The target is a YcfA-like protein from Bacillota.

Target sequence: MLLGKWDKLIRDILSENKNLRFDDLSKALIKMGYKEYQPKSGGSHYTYRKEKCMPITLPKQQPMNKAYIELVSNAVKQYLETEG

Starting nanobody, numbered sequentially along the chain: QVQLQESGGGLVQAGGSLRLSCAASGRTFDLAFVGWFRQAPGKEREFVAAIQVLLDITKYVDSVKGRFTISRDNSKNTVYLEMNSLKPEDTAVYYCGAGNSLLFKRLKPEDYDYWGQGTQVTVSS

The predicted pose of the binder on its target:
Amino acid sequence: MLLGKWDKLIRDILSENKNLRFDDLSKALIKMGYKEYQPKSGGSHYTYRKEKCMPITLPKQQPMNKAYIELVSNAVKQYLETEG
Amino acid sequence: QVQLQESGGGLVQAGGSLRLSCAASGRTFDLAFVGWFRQAPGKEREFVAAIQVLLDITKYVDSVKGRFTISRDNSKNTVYLEMNSLKPEDTAVYYCGAGNSLLFKRLKPEDYDYWGQGTQVTVSS
Repeated sequence: MLLGKWDKLIRDILSENKNLRFDDLSKALIKMGYKEYQPKSGGSHYTYRKEKCMPITLPKQQPMNKAYIELVSNAVKQYLETEG
Repeated sequence: QVQLQESGGGLVQAGGSLRLSCAASGRTFDLAFVGWFRQAPGKEREFVAAIQVLLDITKYVDSVKGRFTISRDNSKNTVYLEMNSLKPEDTAVYYCGAGNSLLFKRLKPEDYDYWGQGTQVTVSS
């Protein structure tokens, strides 16, 4: 059975693939129900908020620092435990 | 497709232990989770336990928490249900099932894509 794009993205984030980009992480957070907030003037960090979850802040950068990938990986784990 | 085969059932005295195995074969690459269900005569098939095979995330029905443990081997083709402190009310046919998606709860029988044939567990007093 073929995996959908969302299942594949989830698996990539859980493996903490170094090639993940800001757009990959942003799409995953939004798909998991986080709302995206733009940086204030002069800022470079996007904030993602979801009820009963700690906010996640991501810079729009390439390459993506592994620490941010780990933050989103932890959010995926929480999502799978709650929604899965 | 995927084939599932349960084993390890039998007759045991109350307070005893059994370990059930669910061996998966075929196209197992994309399996996301394996679950155990049980069905006593005249009753509906009920959820017992499930494991998500990438992260080993486990869920249990309340009546078995602390007594049953679901796990998998290093090959990831066999899932176990270790049943301790068995009670007569645990008597049932135990079925393993499997599904492909990480994204859906699979706590009901209709959510599973593949099923084994079942193994009988009988707990005498």

All structures here are computed, and each mutation's effect is inferred from a model's score for the interface, not measured.

What does Leu103Asn do in the binder's CDR3 loop? The starting design, our initial reference, has no reliable pose, so Leu103 has no known partners. Predicted affinity falls with this polar replacement. The candidate is also poorly placed, leaving the cause unclear.

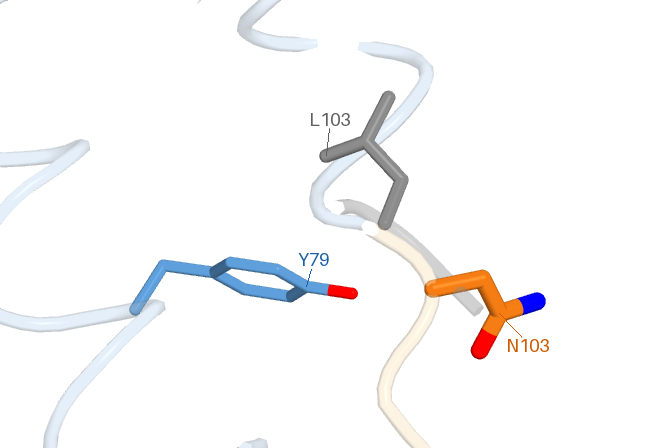
Leu103Asn near target Tyr79, with the old binder laid onto the new pose (old side chain gray, new one orange, target residues blue). Only one of the repeated predictions is pictured each time, with dashes for its possible hydrogen bonds; the text counts only contacts that most of the models share.

How does the binder fare with Leu54Pro and Leu55Gln in CDR2, plus Leu103Phe? None of these leucines has established contacts. The candidate is inferior by the score. Its pose remains uncertain, and the three effects cannot be separated.

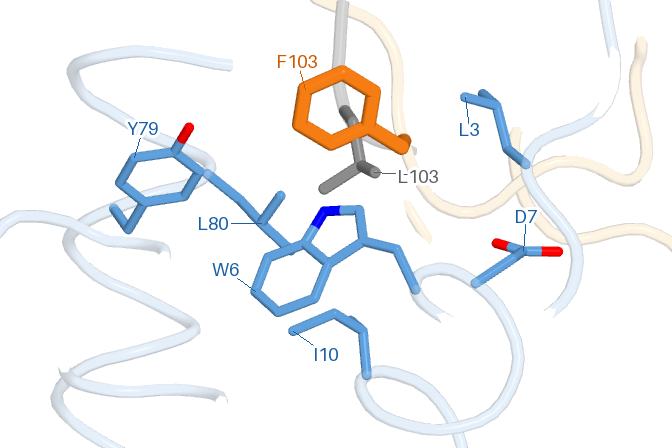
Leu103Phe with target Trp6, Ile10, Tyr79 and Leu80.

What about Leu55Phe, which puts an aromatic ring in CDR2? This is expected to reduce affinity. With no dependable pose before or after, contacts cannot say why.

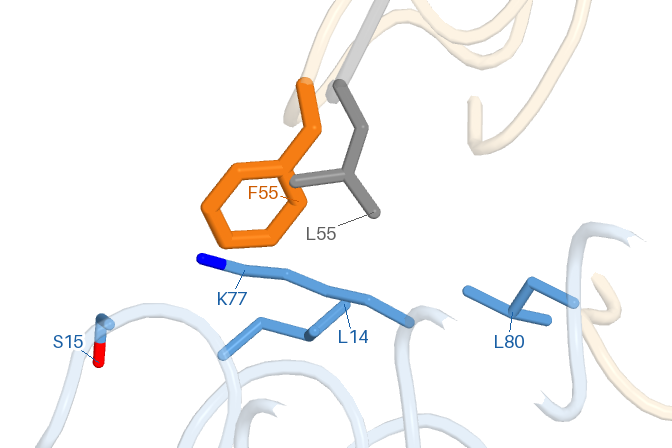
Leu55Phe with target Leu14, Ser15, Lys77 and Leu80.

What happens when Ile57Asp charges CDR2 and Leu103Ile shifts a side-chain branch in CDR3? Predicted affinity decreases, and the binder still finds no clear position. Losing a hydrophobic side chain at 57 could matter, but the mutations are not isolated.

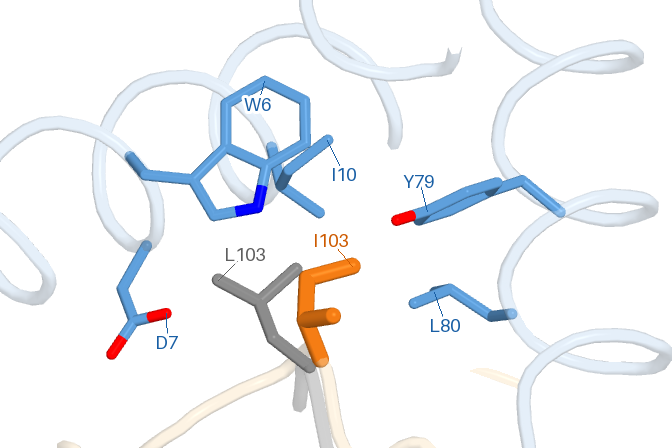
Leu103Ile with target Trp6, Ile10, Tyr79 and Leu80.

How do Asn100Val and Ser101Asn, neighbors in CDR3, work together? The candidate is expected to be a weaker binder. Neither version docks convincingly, so no particular contact can be blamed.

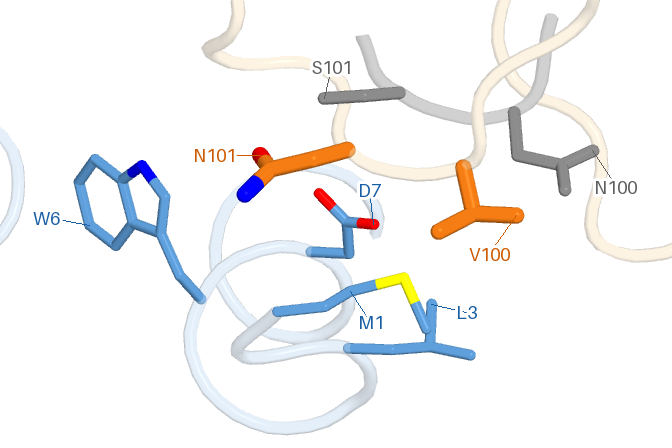
Asn100Val and Ser101Asn with target Met1, Leu3, Trp6 and Asp7.

What if Ser101Asn is paired with Leu102Met? Predicted affinity falls, again without a trustworthy pose. Both candidates with Asn101 trail the reference, though each carries another mutation.

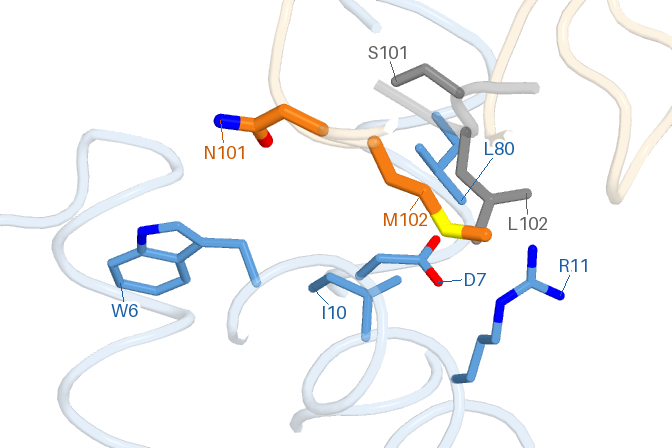
Leu102Met and Ser101Asn with target Asp7, Ile10, Arg11 and Leu80.

What follows from changing all three loops, with Asp30Tyr in CDR1, Leu55Thr and Leu102Phe? The original residues have no defined partners. Predicted affinity rises sharply, and this candidate becomes the reference.

A clear pose now emerges. The binder's Phe102 lies against target Ile10, Arg11, Leu14 and Leu80, while its backbone hydrogen-bonds to target Asp7. Tyr30 rests on target Leu3 and makes a backbone hydrogen bond to target Arg11. Thr55 meets target Leu14 and Lys77. The phenyl ring plausibly anchors the binder on a largely hydrophobic helical surface, but the credit belongs to the three mutations together.

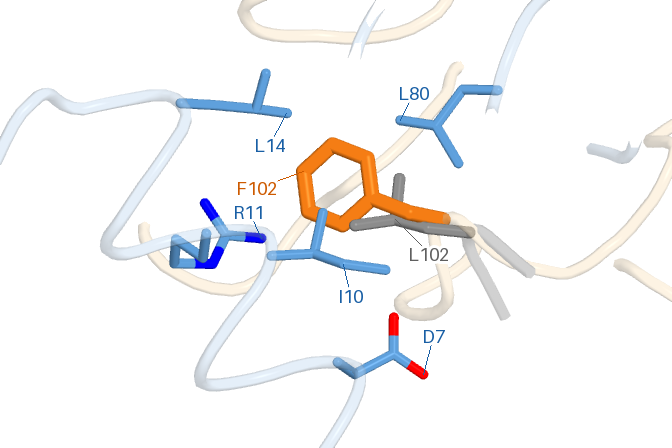
Leu102Phe with target Asp7, Ile10, Arg11, Leu14 and Leu80.

What is the effect of Ala32Ile in CDR1 with Ser101Thr? In the reference, Ala32 grazes target Arg11 and Ser101 hydrogen-bonds to target Asp7. The candidate is far inferior by the score. Both replacements keep those contacts, and a few others form nearby, but the binder's Leu103 comes away from target Asp7 and Ile10. The added bulk may shift CDR3.

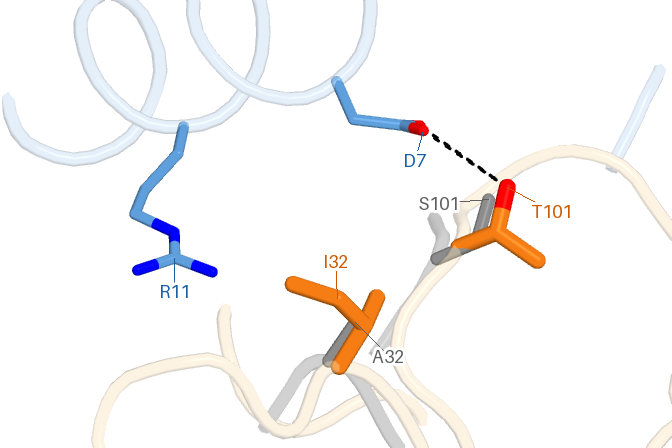
Ser101Thr and Ala32Ile with target Asp7 and Arg11.

What does Ser101Thr do alone, adding a methyl group to the residue bonded to target Asp7? Predicted affinity decreases steeply. Thr101 touches Asp7 without the hydrogen bond, and the binder's Leu103 loses target Trp6, Asp7 and Ile10, despite small gains elsewhere. The bond survived in the previous candidate, so the likelier shared problem is that a branched residue at 101 unseats Leu103.

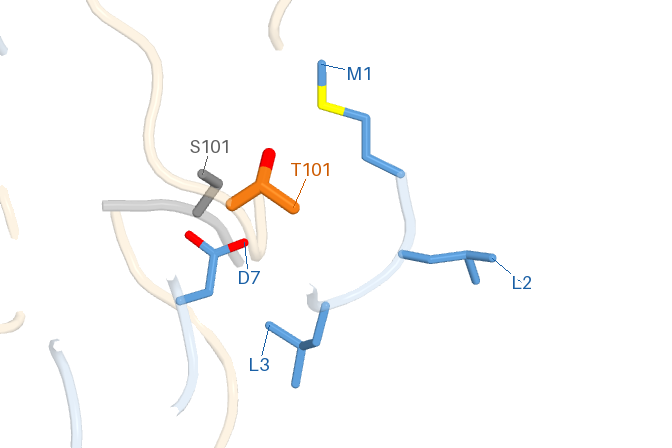
Ser101Thr with target Met1, Leu2, Leu3 and Asp7.

How does CDR3 respond to Ser101Val, Phe102Met and Phe104Trp? Ser101 bonds to target Asp7, Phe102 covers the hydrophobic patch, and Phe104 has no lasting partner. The candidate is expected to be a much weaker binder. The pose becomes unreliable, perhaps because a hydrogen-bonding hydroxyl and a well-seated ring disappear together.

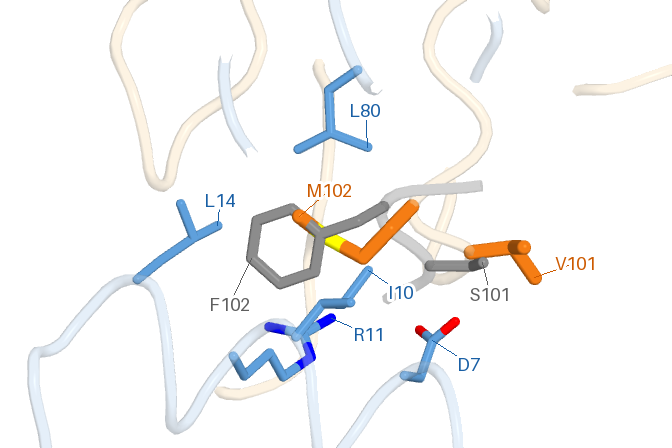
Phe102Met and Ser101Val with target Asp7, Ile10, Arg11, Leu14 and Leu80.

What comes of Leu31Ile in CDR1 with Phe104Leu? Leu31 reaches target Arg11 through a backbone hydrogen bond, while Phe104 makes no consistent contact. Predicted affinity increases, and the reference takes on both mutations. Ile31 keeps the bond, Leu104 stays off the target, and the binder's Leu54 now leans on target Arg11. The loops may settle better, though the contacts explain little.

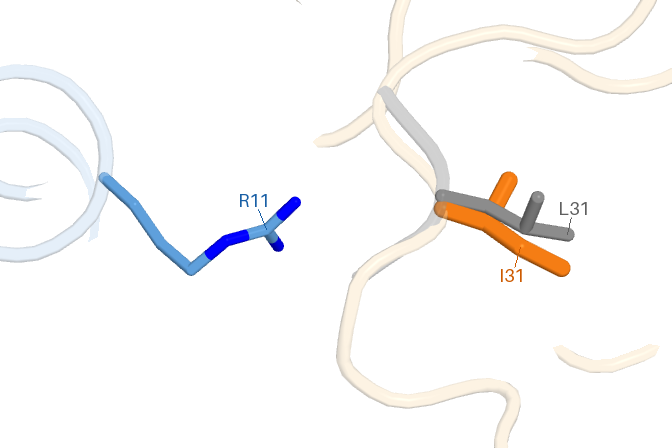
Leu31Ile with target Arg11.

What about Leu54Met with Leu103Phe? Leu54 sits against target Arg11 and Leu14, and Leu103 against target Trp6, Asp7 and Ile10. The pair is expected to reduce affinity greatly. Both replacements keep those partners, with Met54 adding target Ser15 and Phe103 adding target Tyr79 and Leu80. Touching more residues need not mean fitting them better.

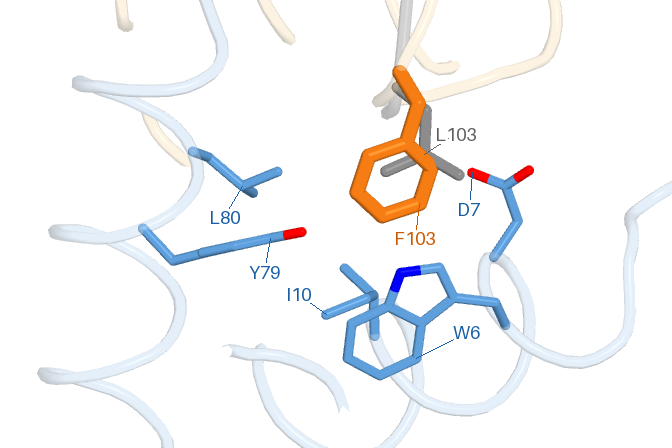
Leu103Phe with target Trp6, Asp7, Ile10, Tyr79 and Leu80.

How does the interface take Phe29Glu in CDR1, Phe102Lys and Leu103Arg? Phe29 lies along target Arg11 and bonds to it through the backbone, while Phe102 and Leu103 cover the target surface around Ile10. Predicted affinity falls a long way, and the model can no longer place the binder securely. Charged groups are costly to bury, so they probably suit this patch poorly, even with target Asp7 and Arg11 nearby.

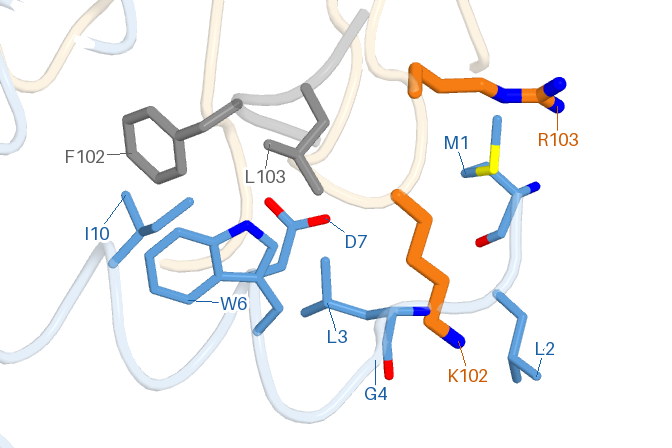
Phe102Lys and Leu103Arg with target Leu3, Trp6, Asp7 and Ile10, the candidate laid onto the reference's pose.

What results from combining Ala32Ile, Leu54Met and Leu104Lys? Ala32 brushes target Arg11, Leu54 contacts target Arg11 and Leu14, and Leu104 has no stable partner. By the score, the candidate is greatly inferior. Ile32 now meets target Leu3, Met54 adds target Ser15, and Lys104 remains unengaged. Target Arg11 loses its hydrogen bonds from the backbones of binder Tyr30 and Ile31, and its contact with binder Phe102. That weakened grip may explain the result.

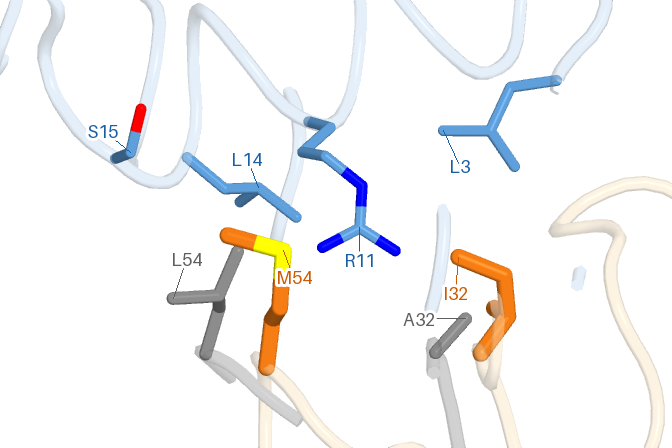
Leu54Met and Ala32Ile with target Leu3, Arg11, Leu14 and Ser15.

What does Leu103Phe do by itself, replacing the leucine on target Trp6, Asp7 and Ile10? Predicted affinity decreases. The ring again extends to target Tyr79 and Leu80, but leucine's shape apparently fits better. The loss was larger alongside Leu54Met, suggesting that methionine carries its own cost.

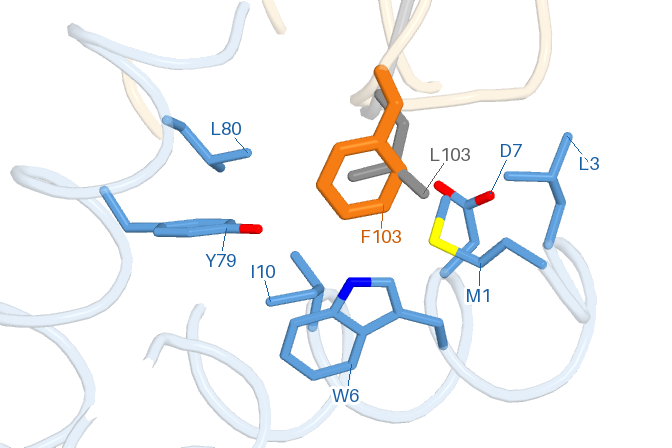
Leu103Phe with target Trp6, Asp7, Ile10, Tyr79 and Leu80.

And what does Leu104Lys do by itself, at a position with no persistent target contact? It is expected to enhance affinity, and it joins the reference. Lys104 only skims target Glu83 and Gly84. However, the binder's Lys105 now bonds to the backbone of target Thr82 and rests on target Glu83, and binder Gln52 reaches target Leu80, while Leu103 releases target Asp7. A positive, water-friendly side chain plausibly suits this acidic edge. The earlier loss with Lys104 therefore probably came from the accompanying mutations.

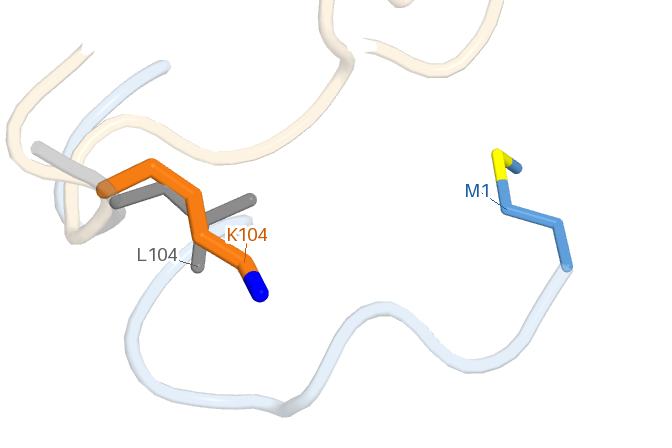
Leu104Lys with target Met1.

How does Ala32Ile fare with Gln52Val in CDR2? Ala32 lightly contacts target Arg11, and Gln52 lies against target Leu80. The candidate is expected to be a far weaker binder. Val52 loses hold of the target, and Ile32 presses on target Asp7. Although CDR3 gains contacts, binder Phe29 stops resting against target Arg11, and the backbone bonds from Tyr30 and Ile31 vanish. Every candidate with Ile32 scores far lower, hinting at crowding, but that mutation is never tested alone.

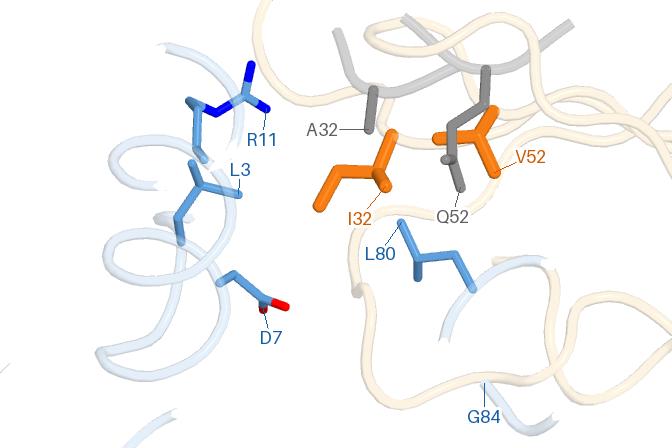
Ala32Ile and Gln52Val with target Leu3, Asp7, Arg11, Leu80 and Gly84.

The best design overall is the reference obtained with Leu104Lys alone. Relative to the start it carries Asp30Tyr, Leu31Ile, Leu55Thr, Leu102Phe and Phe104Lys. It has a confidently modelled interface and is expected to be a much stronger binder.

Its sequence is: QVQLQESGGGLVQAGGSLRLSCAASGRTFYIAFVGWFRQAPGKEREFVAAIQVLTDITKYVDSVKGRFTISRDNSKNTVYLEMNSLKPEDTAVYYCGAGNSFLKKRLKPEDYDYWGQGTQVTVSS

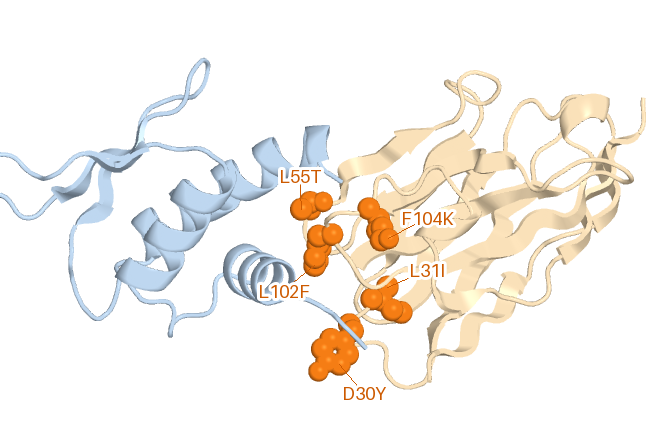
The final complex, with the target pale blue, the binder pale orange and side chains that differ from the start as orange spheres.

For this target, the predictions favor a hydrophobic center in CDR3: an aromatic ring at binder position 102 against target Ile10, Arg11, Leu14 and Leu80, and leucine at 103 against target Trp6 and Ile10. Beside these, a small serine at 101 bonds to target Asp7. In CDR1, the backbone of residues 29 to 31 holds target Arg11, while Tyr30 covers target Met1 and Leu3.

The favored CDR2 has Gln52 on target Leu80, Leu54 on target Arg11 and Leu14, Thr55 on target Leu14 and Lys77, and Ile57 on target Lys77, Leu80 and Glu81. Lysines suit the rim, with binder Lys59 bonding to the backbone of target Gly84, and Lys104 and Lys105 near target Glu83.

The predictions argue against threonine at 101 and phenylalanine or asparagine at 103. On evidence from combined mutations only, they also discourage isoleucine at 32, methionine at 54 and charges in the hydrophobic center. Extra contacts count for little when they come with a looser hold on target Arg11 or Ile10.